Q: What is the target, and where does the binder sit?

A: It is a putative bacterial toxin of the PIN family, from a toxin-antitoxin system. An 88-residue minibinder lies against a site formed by helices and neighbouring loops.

Q: These are the starting sequences.

Target: MLPIVVFDTNVLLSAIGWRGRPALCLDRVRHGLAIGFTSEDLLQELRDKLRTKLVFSDSQVEQTLTYILSFIRITKIKENIMFIAADPDDDRVLECAVAAGANYLVTGDRRHLLPLRSFRTIEIITVAEFLTLVPDTQ

Binder: DEEETESDRRFVKGFKKKMKKLGKKYLKKKGYPGFVESMTDEEFDELIERKLRKAVKKAKKRGYSDEDDYDLIKILDIFYELIEEEAQ

Modelled complex:
């Protein structure tokens, strides 16, 4: 069936702030080629980073979240994970991926997430790897 | 010191305009509007390009990015640190 994917917050920020490969990953989900999930914790992180890093107004944040949620679903966290002591935000994305039953976790985090290569049955991959694994048909 | 590649130069050229806009907004929000206004547009352009080039170099040195995959948010974080440091 369709692959289930979770994007880390920086991948979403990159997709929102710039054209490029991260935006193509979101297009795969928007086009129905993958099923995308997020969580309330990840959405709060996204809200904060849209304001602080992309210097979005409250109106721009609201418009962006409305757009993202038109094609990305929210999962309810099923368990707390404390695996990566150095970065609790990485644990939040792992919690989301586990709760969603994700096949893929897409990240640029070469320091903590990517070196794992997998977490349980979840494959931890780059933006470039995701685009290869889920090509745009048609 | 890590060499600046052709890919790095293309990245800088392609994102300079957006980084200038973000840098200005960021510095104003952090309380440095006087620093921004103390420079001509040309001086600010040169500062932004210089700091963006340095941010790319630092991101590569720290393992966040390479020629195949630029971590835009890590580059932005470093860029903000560098321009804020200049404003102090």

How should I read the trials?

A: Structures and binding outcomes alike are predictions from a modeled interface, with nothing measured. Each trial mutates the best binder so far, the template, and is compared with it.

Q: What do I73Q and L76W do?

A: Ile73 packs against target Asn10, Leu13, Trp18 and Lys53, and Leu76 against that same lysine. Predicted binding is greatly reduced. No reliable pose emerges, so new contacts are unknown. A polar glutamine, a bulky tryptophan or both may disrupt this face of binder helix 4.

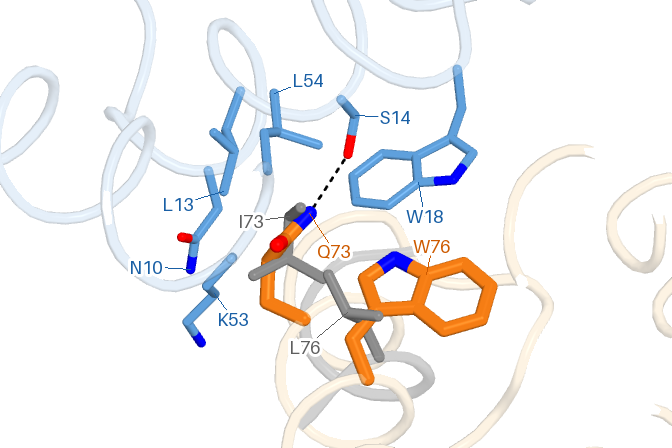
I73Q and L76W near target Leu13, Trp18 and Lys53, with old side chains gray, new ones orange and target residues blue. These views use one predicted model apiece and draw its polar contacts as dashes; the description keeps to bonds found in a majority of the models.

Q: What about D66K and K74E?

A: Loop residue Asp66 forms a salt bridge with target Arg110, while Lys74 grazes target Asn10. Predicted binding is essentially unchanged, and the template stays. Lys66 puts a like charge beside the arginine and Glu74 finds no steady partner, suggesting that neither original contact matters much.

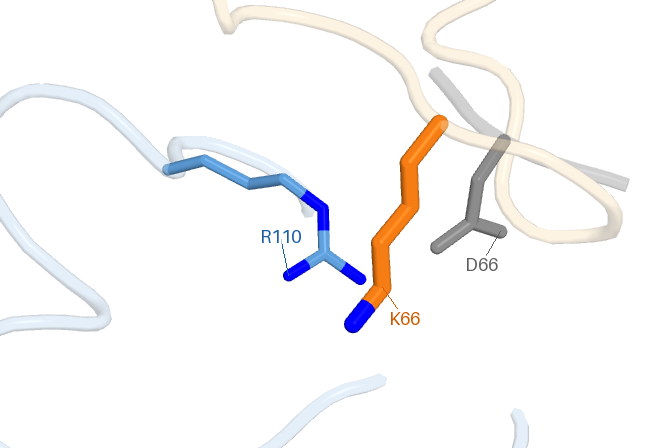
D66K beside target Arg110.

Q: And Y64L with I73F?

A: Tyr64, in the loop, hydrogen-bonds to target Arg111, and Ile73 has the packing described earlier. The pair is predicted to bind worse. Leu64 loses the arginine, while Phe73 trades target Asn10 for Ser14. The lost bond or the larger ring could be responsible.

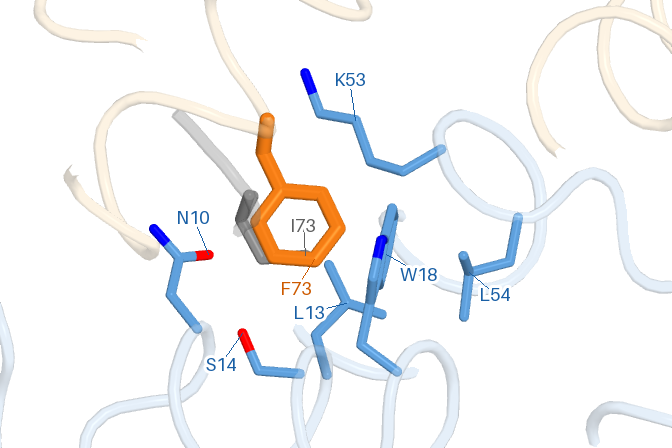
I73F among target Asn10, Leu13, Ser14, Trp18 and Lys53.

Q: What happens with M19Y, D68N, Y70D and L72K?

A: Met19 in helix 1 and Leu72 in helix 4 touch target Trp18, with Leu72 also reaching target Ser14. Asp68's backbone hydrogen-bonds to target Arg21, and Tyr70 has no steady contact. Predicted binding is improved, and this becomes the template.

Tyr19 both packs against and hydrogen-bonds to target Trp18, which Lys72 also touches. Asp70 bonds to the backbone of target Gly108 despite the like charge of target Asp8 nearby, and Asn68 grazes target Arg110. The new hydrogen bonds plausibly help, but no single mutation can take the credit.

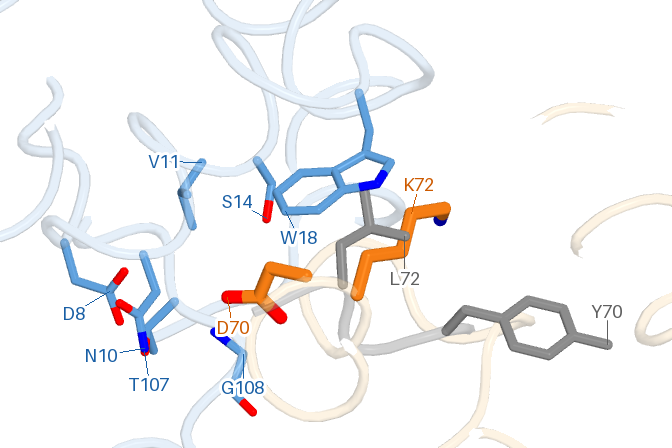
Y70D and L72K near target Asp8, Trp18 and Gly108, with the old binder laid onto the new pose.

Q: How do K18R, Y64L, K72M and Y80L fare on that template?

A: Lys18 and Tyr80 hydrogen-bond to the target backbone at Gly17 and Lys53, respectively. Lys72 rests on target Trp18, and Tyr64 only brushes the target. These mutations are predicted to diminish binding sharply. Arg18 bonds to the backbone of target Trp18 but nears the positive target Arg19. Met72 keeps its packing, Leu64 is free, and Leu80 hardly reaches target Lys53. Charge repulsion and losing Tyr80's bond are both plausible costs.

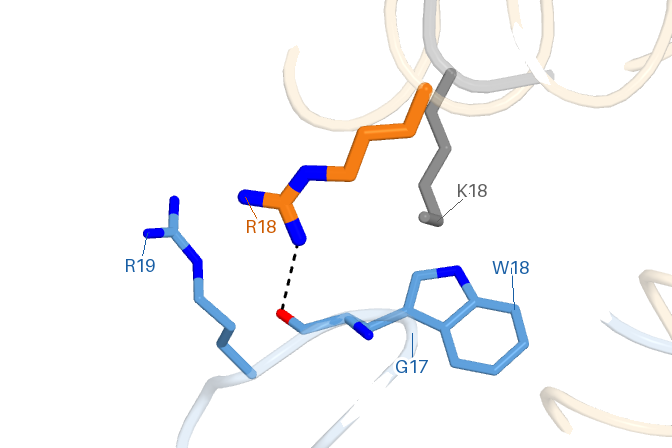
K18R beside target Gly17, Trp18 and Arg19.

Q: What about D69E, K72Q, Y80L and E86D?

A: Asp69 forms a salt bridge with target Arg21 and touches target Pro22 and Val127. Lys72 and Tyr80 meet target Trp18 and Lys53, while Glu86 has no partner. Predicted binding is much reduced. Glu69 lies against target Val11, Ser14, Pro22 and Val127, Gln72 swaps its packing for a bond to that serine, and Asp86 stays free. Leu80 again loses the backbone bond, making it a recurring suspect.

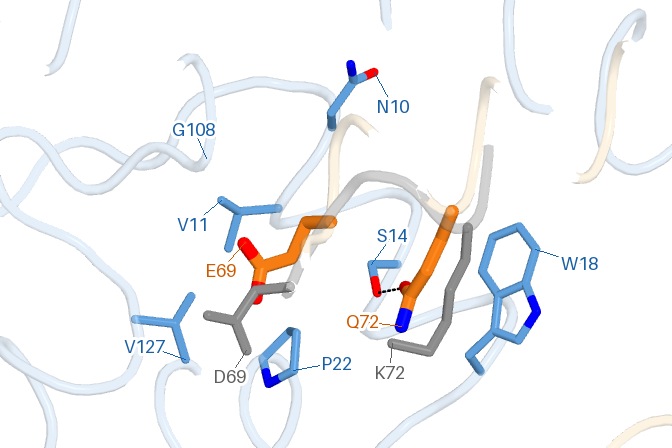
D69E and K72Q near target Val11, Ser14 and Trp18, with the old binder laid onto the new pose.

Q: And D8E, F15M, N68D and D70Y?

A: The binder's Asp8 makes no steady contact. Phe15 packs against target Trp18, Asn68 skims target Arg110, and Asp70 bonds to target Gly108. This design is predicted to bind worse. Asp68 gains a salt bridge to the arginine, Tyr70 packs broadly and bonds to target Asp8, and Glu8 stays free. Met15 still touches target Trp18, but Tyr19 loses hold of it, which may outweigh the gains.

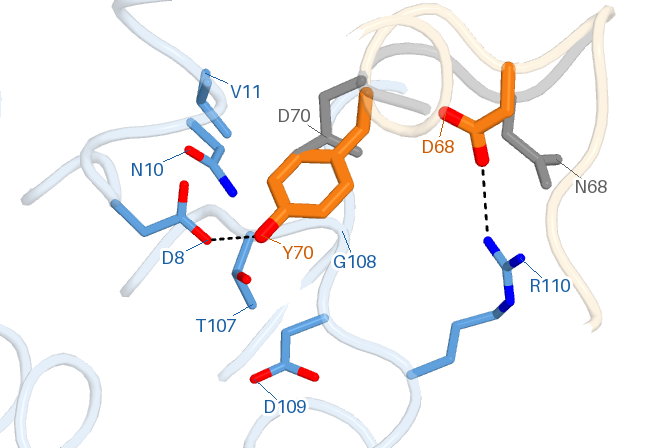
D70Y and N68D near target Asp8, Gly108 and Arg110.

Q: What do D71Y and K72Y do?

A: In helix 4, Asp71 forms a salt bridge with target Arg110, and Lys72 lies on target Trp18. Predicted binding is greatly reduced. Tyr71 has no steady contact, Tyr72 keeps the tryptophan, and the pose shifts, drawing Phe15 off it. Removing the charge pair while adding bulk probably unsettles the fit.

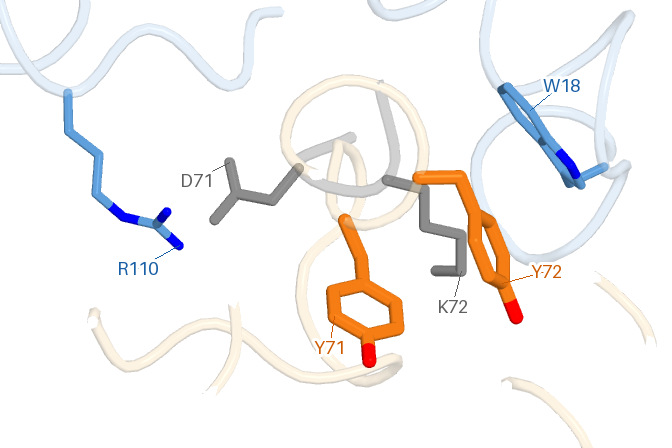
K72Y and D71Y with target Trp18 and Arg110.

Q: How about Y19D with Y80W?

A: These tyrosines pack against and hydrogen-bond to target Trp18 and Lys53, respectively. Replacing them is predicted to diminish binding. The pose shifts and Asp19 loses contact, while Trp80 keeps the backbone bond but packs against target Val55. A short, charged aspartate seems a poor partner for a tryptophan ring.

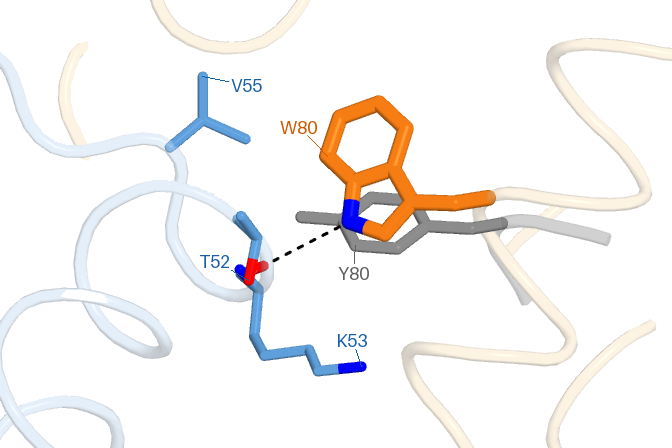
Y80W near target Thr52, Lys53 and Val55.

Q: What follows from F15M, G23A, D69E and D70Y?

A: Phe15 touches target Trp18, Gly23 has no partner, Asp69 pairs with target Arg21, and Asp70 bonds to target Gly108. Predicted binding is reduced. Glu69 keeps the salt bridge, Tyr70 bonds to target Asn10, and Ala23 adds no contact. As in the earlier trial combining Met15 and Tyr70, the methionine touches target Trp18 but Tyr19 lets go, a possible shared cause.

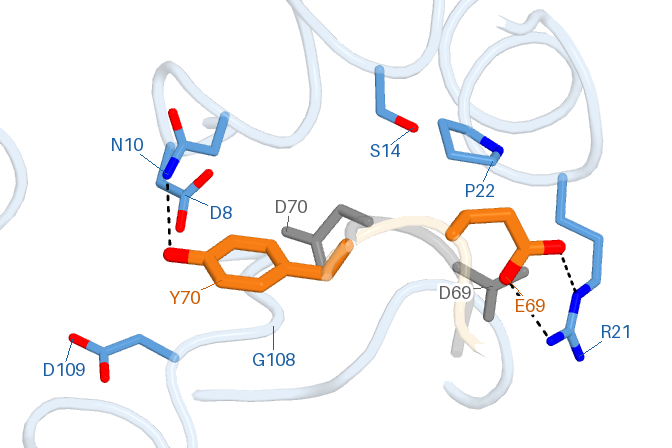
D70Y and D69E near target Asn10, Arg21 and Gly108.

Q: And Y19F, K21R, K29R and D70N?

A: Tyr19 hydrogen-bonds to target Trp18, and Lys29 and Asp70 to the target backbone at Arg51 and Gly108. Lys21 has no steady contact. The variant is predicted to bind worse. The binder's Arg21 stays free and Arg29 adds backbone bonds, but Phe19 and Asn70 only pack. Their lost hydrogen bonds may matter more than those gained.

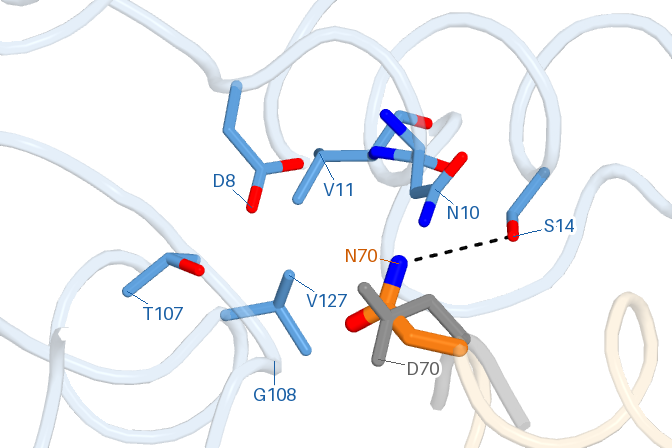
D70N near target Asp8, Asn10 and Gly108.

Q: What about G63R and D69E?

A: Gly63, in the loop, bonds through its backbone to target Arg110, and Asp69 has its salt bridge to target Arg21. The pair is predicted to boost binding and is carried into the template.

Arg63 only grazes target Arg110. Glu69 gives up the salt bridge and settles against target Val11, Ser14, Pro22 and Val127, while Asn68 and Asp70 gain bonds to target Gly108 and Asn10. The longer glutamate may seat this stretch better. However, D69E also appears in trials with reduced predicted binding, and its effect is never isolated.

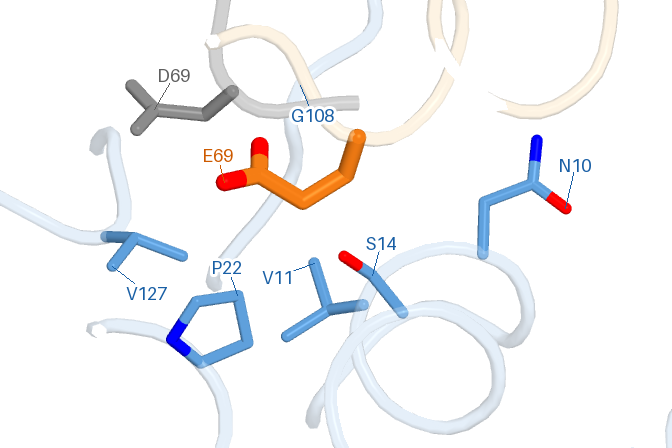
D69E near target Val11, Ser14, Pro22 and Val127, with the old binder laid onto the new pose.

Q: How do K29L, I73F, L76V and Y80W fare?

A: Lys29 and Tyr80 bond to the target backbone. Ile73 touches target Leu13 and Lys53, and Leu76 target Trp18 and Lys53. Predicted binding is sharply reduced. Leu29 loses contact, and Trp80 moves to target Val55 without its bond. Val76 keeps its partners and Phe73 touches more, yet Tyr19's bond disappears. Extra packing apparently cannot replace the lost hydrogen bonds.

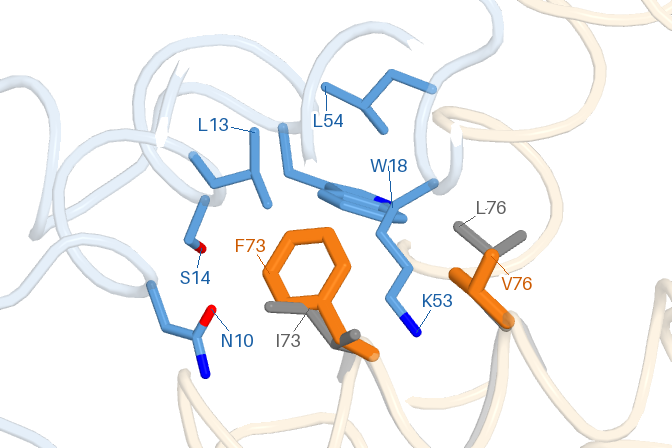
I73F and L76V among target Leu13, Trp18 and Lys53.

Q: What happens with F15Y, R63K, K74N and D77E?

A: Phe15 rests on target Trp18, Arg63 brushes target Arg110, Lys74 is free, and Asp77 forms a salt bridge with target Lys53. The set is predicted to diminish binding. Tyr15 and Glu77 keep those interactions, Lys63's backbone bonds to the arginine, and Asn74 stays free. Asp70 loses packing, but the contacts offer no clear explanation.

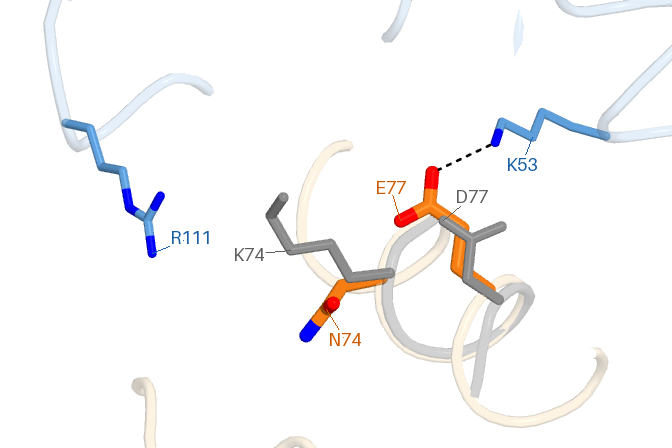
D77E and K74N with target Lys53 and Arg111.

Q: And F15S with Y64K?

A: Phe15 packs against target Trp18, while Tyr64 now has no steady contact. This design is predicted to bind far worse. Ser15 scarcely reaches the tryptophan, Tyr19 and Asn68 lose their hydrogen bonds, and Lys64 finds no partner. Losing the large hydrophobic ring at position 15 is the likelier cause.

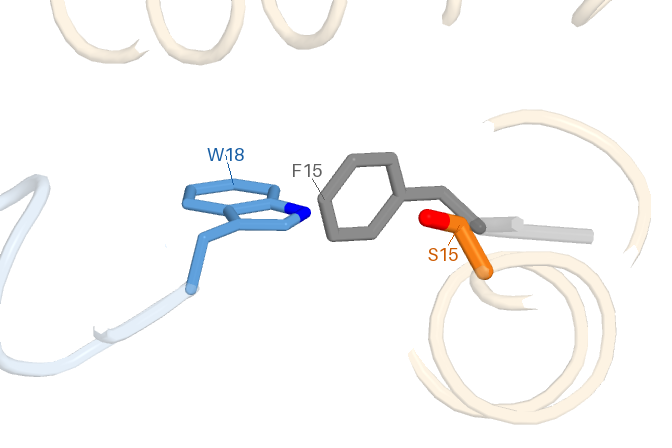
F15S beside target Trp18.

Q: What do E69Y and Y80L do?

A: Glu69 lies against target Val11, Ser14, Pro22 and Val127, and Tyr80 holds target Lys53. Predicted binding is greatly reduced. Tyr69 leaves that patch for target Gly108, perhaps because its ring is too bulky. Leu80, shorter and lacking a hydroxyl, again only grazes the lysine. Either could contribute.

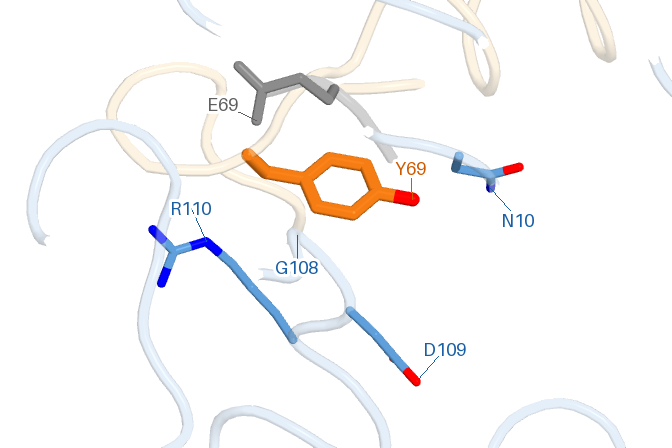
E69Y near target Asn10 and Gly108, with the old binder laid onto the new pose.

Q: Which design comes out best overall?

A: The one carrying M19Y, G63R, D68N, D69E, Y70D and L72K. It is predicted to bind far better than the start, with a confidently modeled interface.

Its sequence: DEEETESDRRFVKGFKKKYKKLGKKYLKKKGYPGFVESMTDEEFDELIERKLRKAVKKAKKRRYSDENEDDKIKILDIFYELIEEEAQ

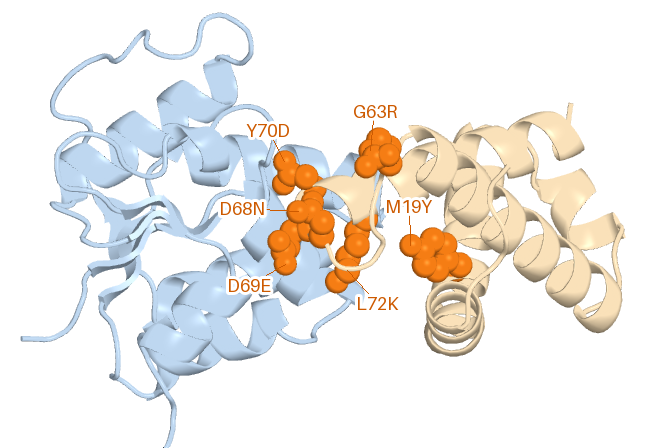
The final complex, with the target pale blue, the binder pale orange and side chains that differ from the start as orange spheres.

Q: What does this target want from a binder?

A: Mutations come in groups here, so these preferences are inferences. The predictions favor surrounding target Trp18 with phenylalanine at binder position 15, a hydrogen-bonding tyrosine at 19, and the carbon chains of Lys72 and Leu76. Around target Lys53, they favor aliphatic Ile73 and Leu76, an acid at 77, and tyrosine at 80 to reach the backbone. Lys18 and Lys29 add further backbone bonds.

Near the start of helix 4, they favor small polar Asn68 and Asp70 by target Gly108 and Asn10, Glu69 against target Val11 and Pro22, and Asp71 paired with target Arg110.

They disfavor designs that shrink 15, remove the hydroxyl at 19, replace Tyr80, or put aromatic rings at 69 through 73. Added contacts alone do not promise better predicted binding, especially when the hold on target Trp18 or Lys53 loosens.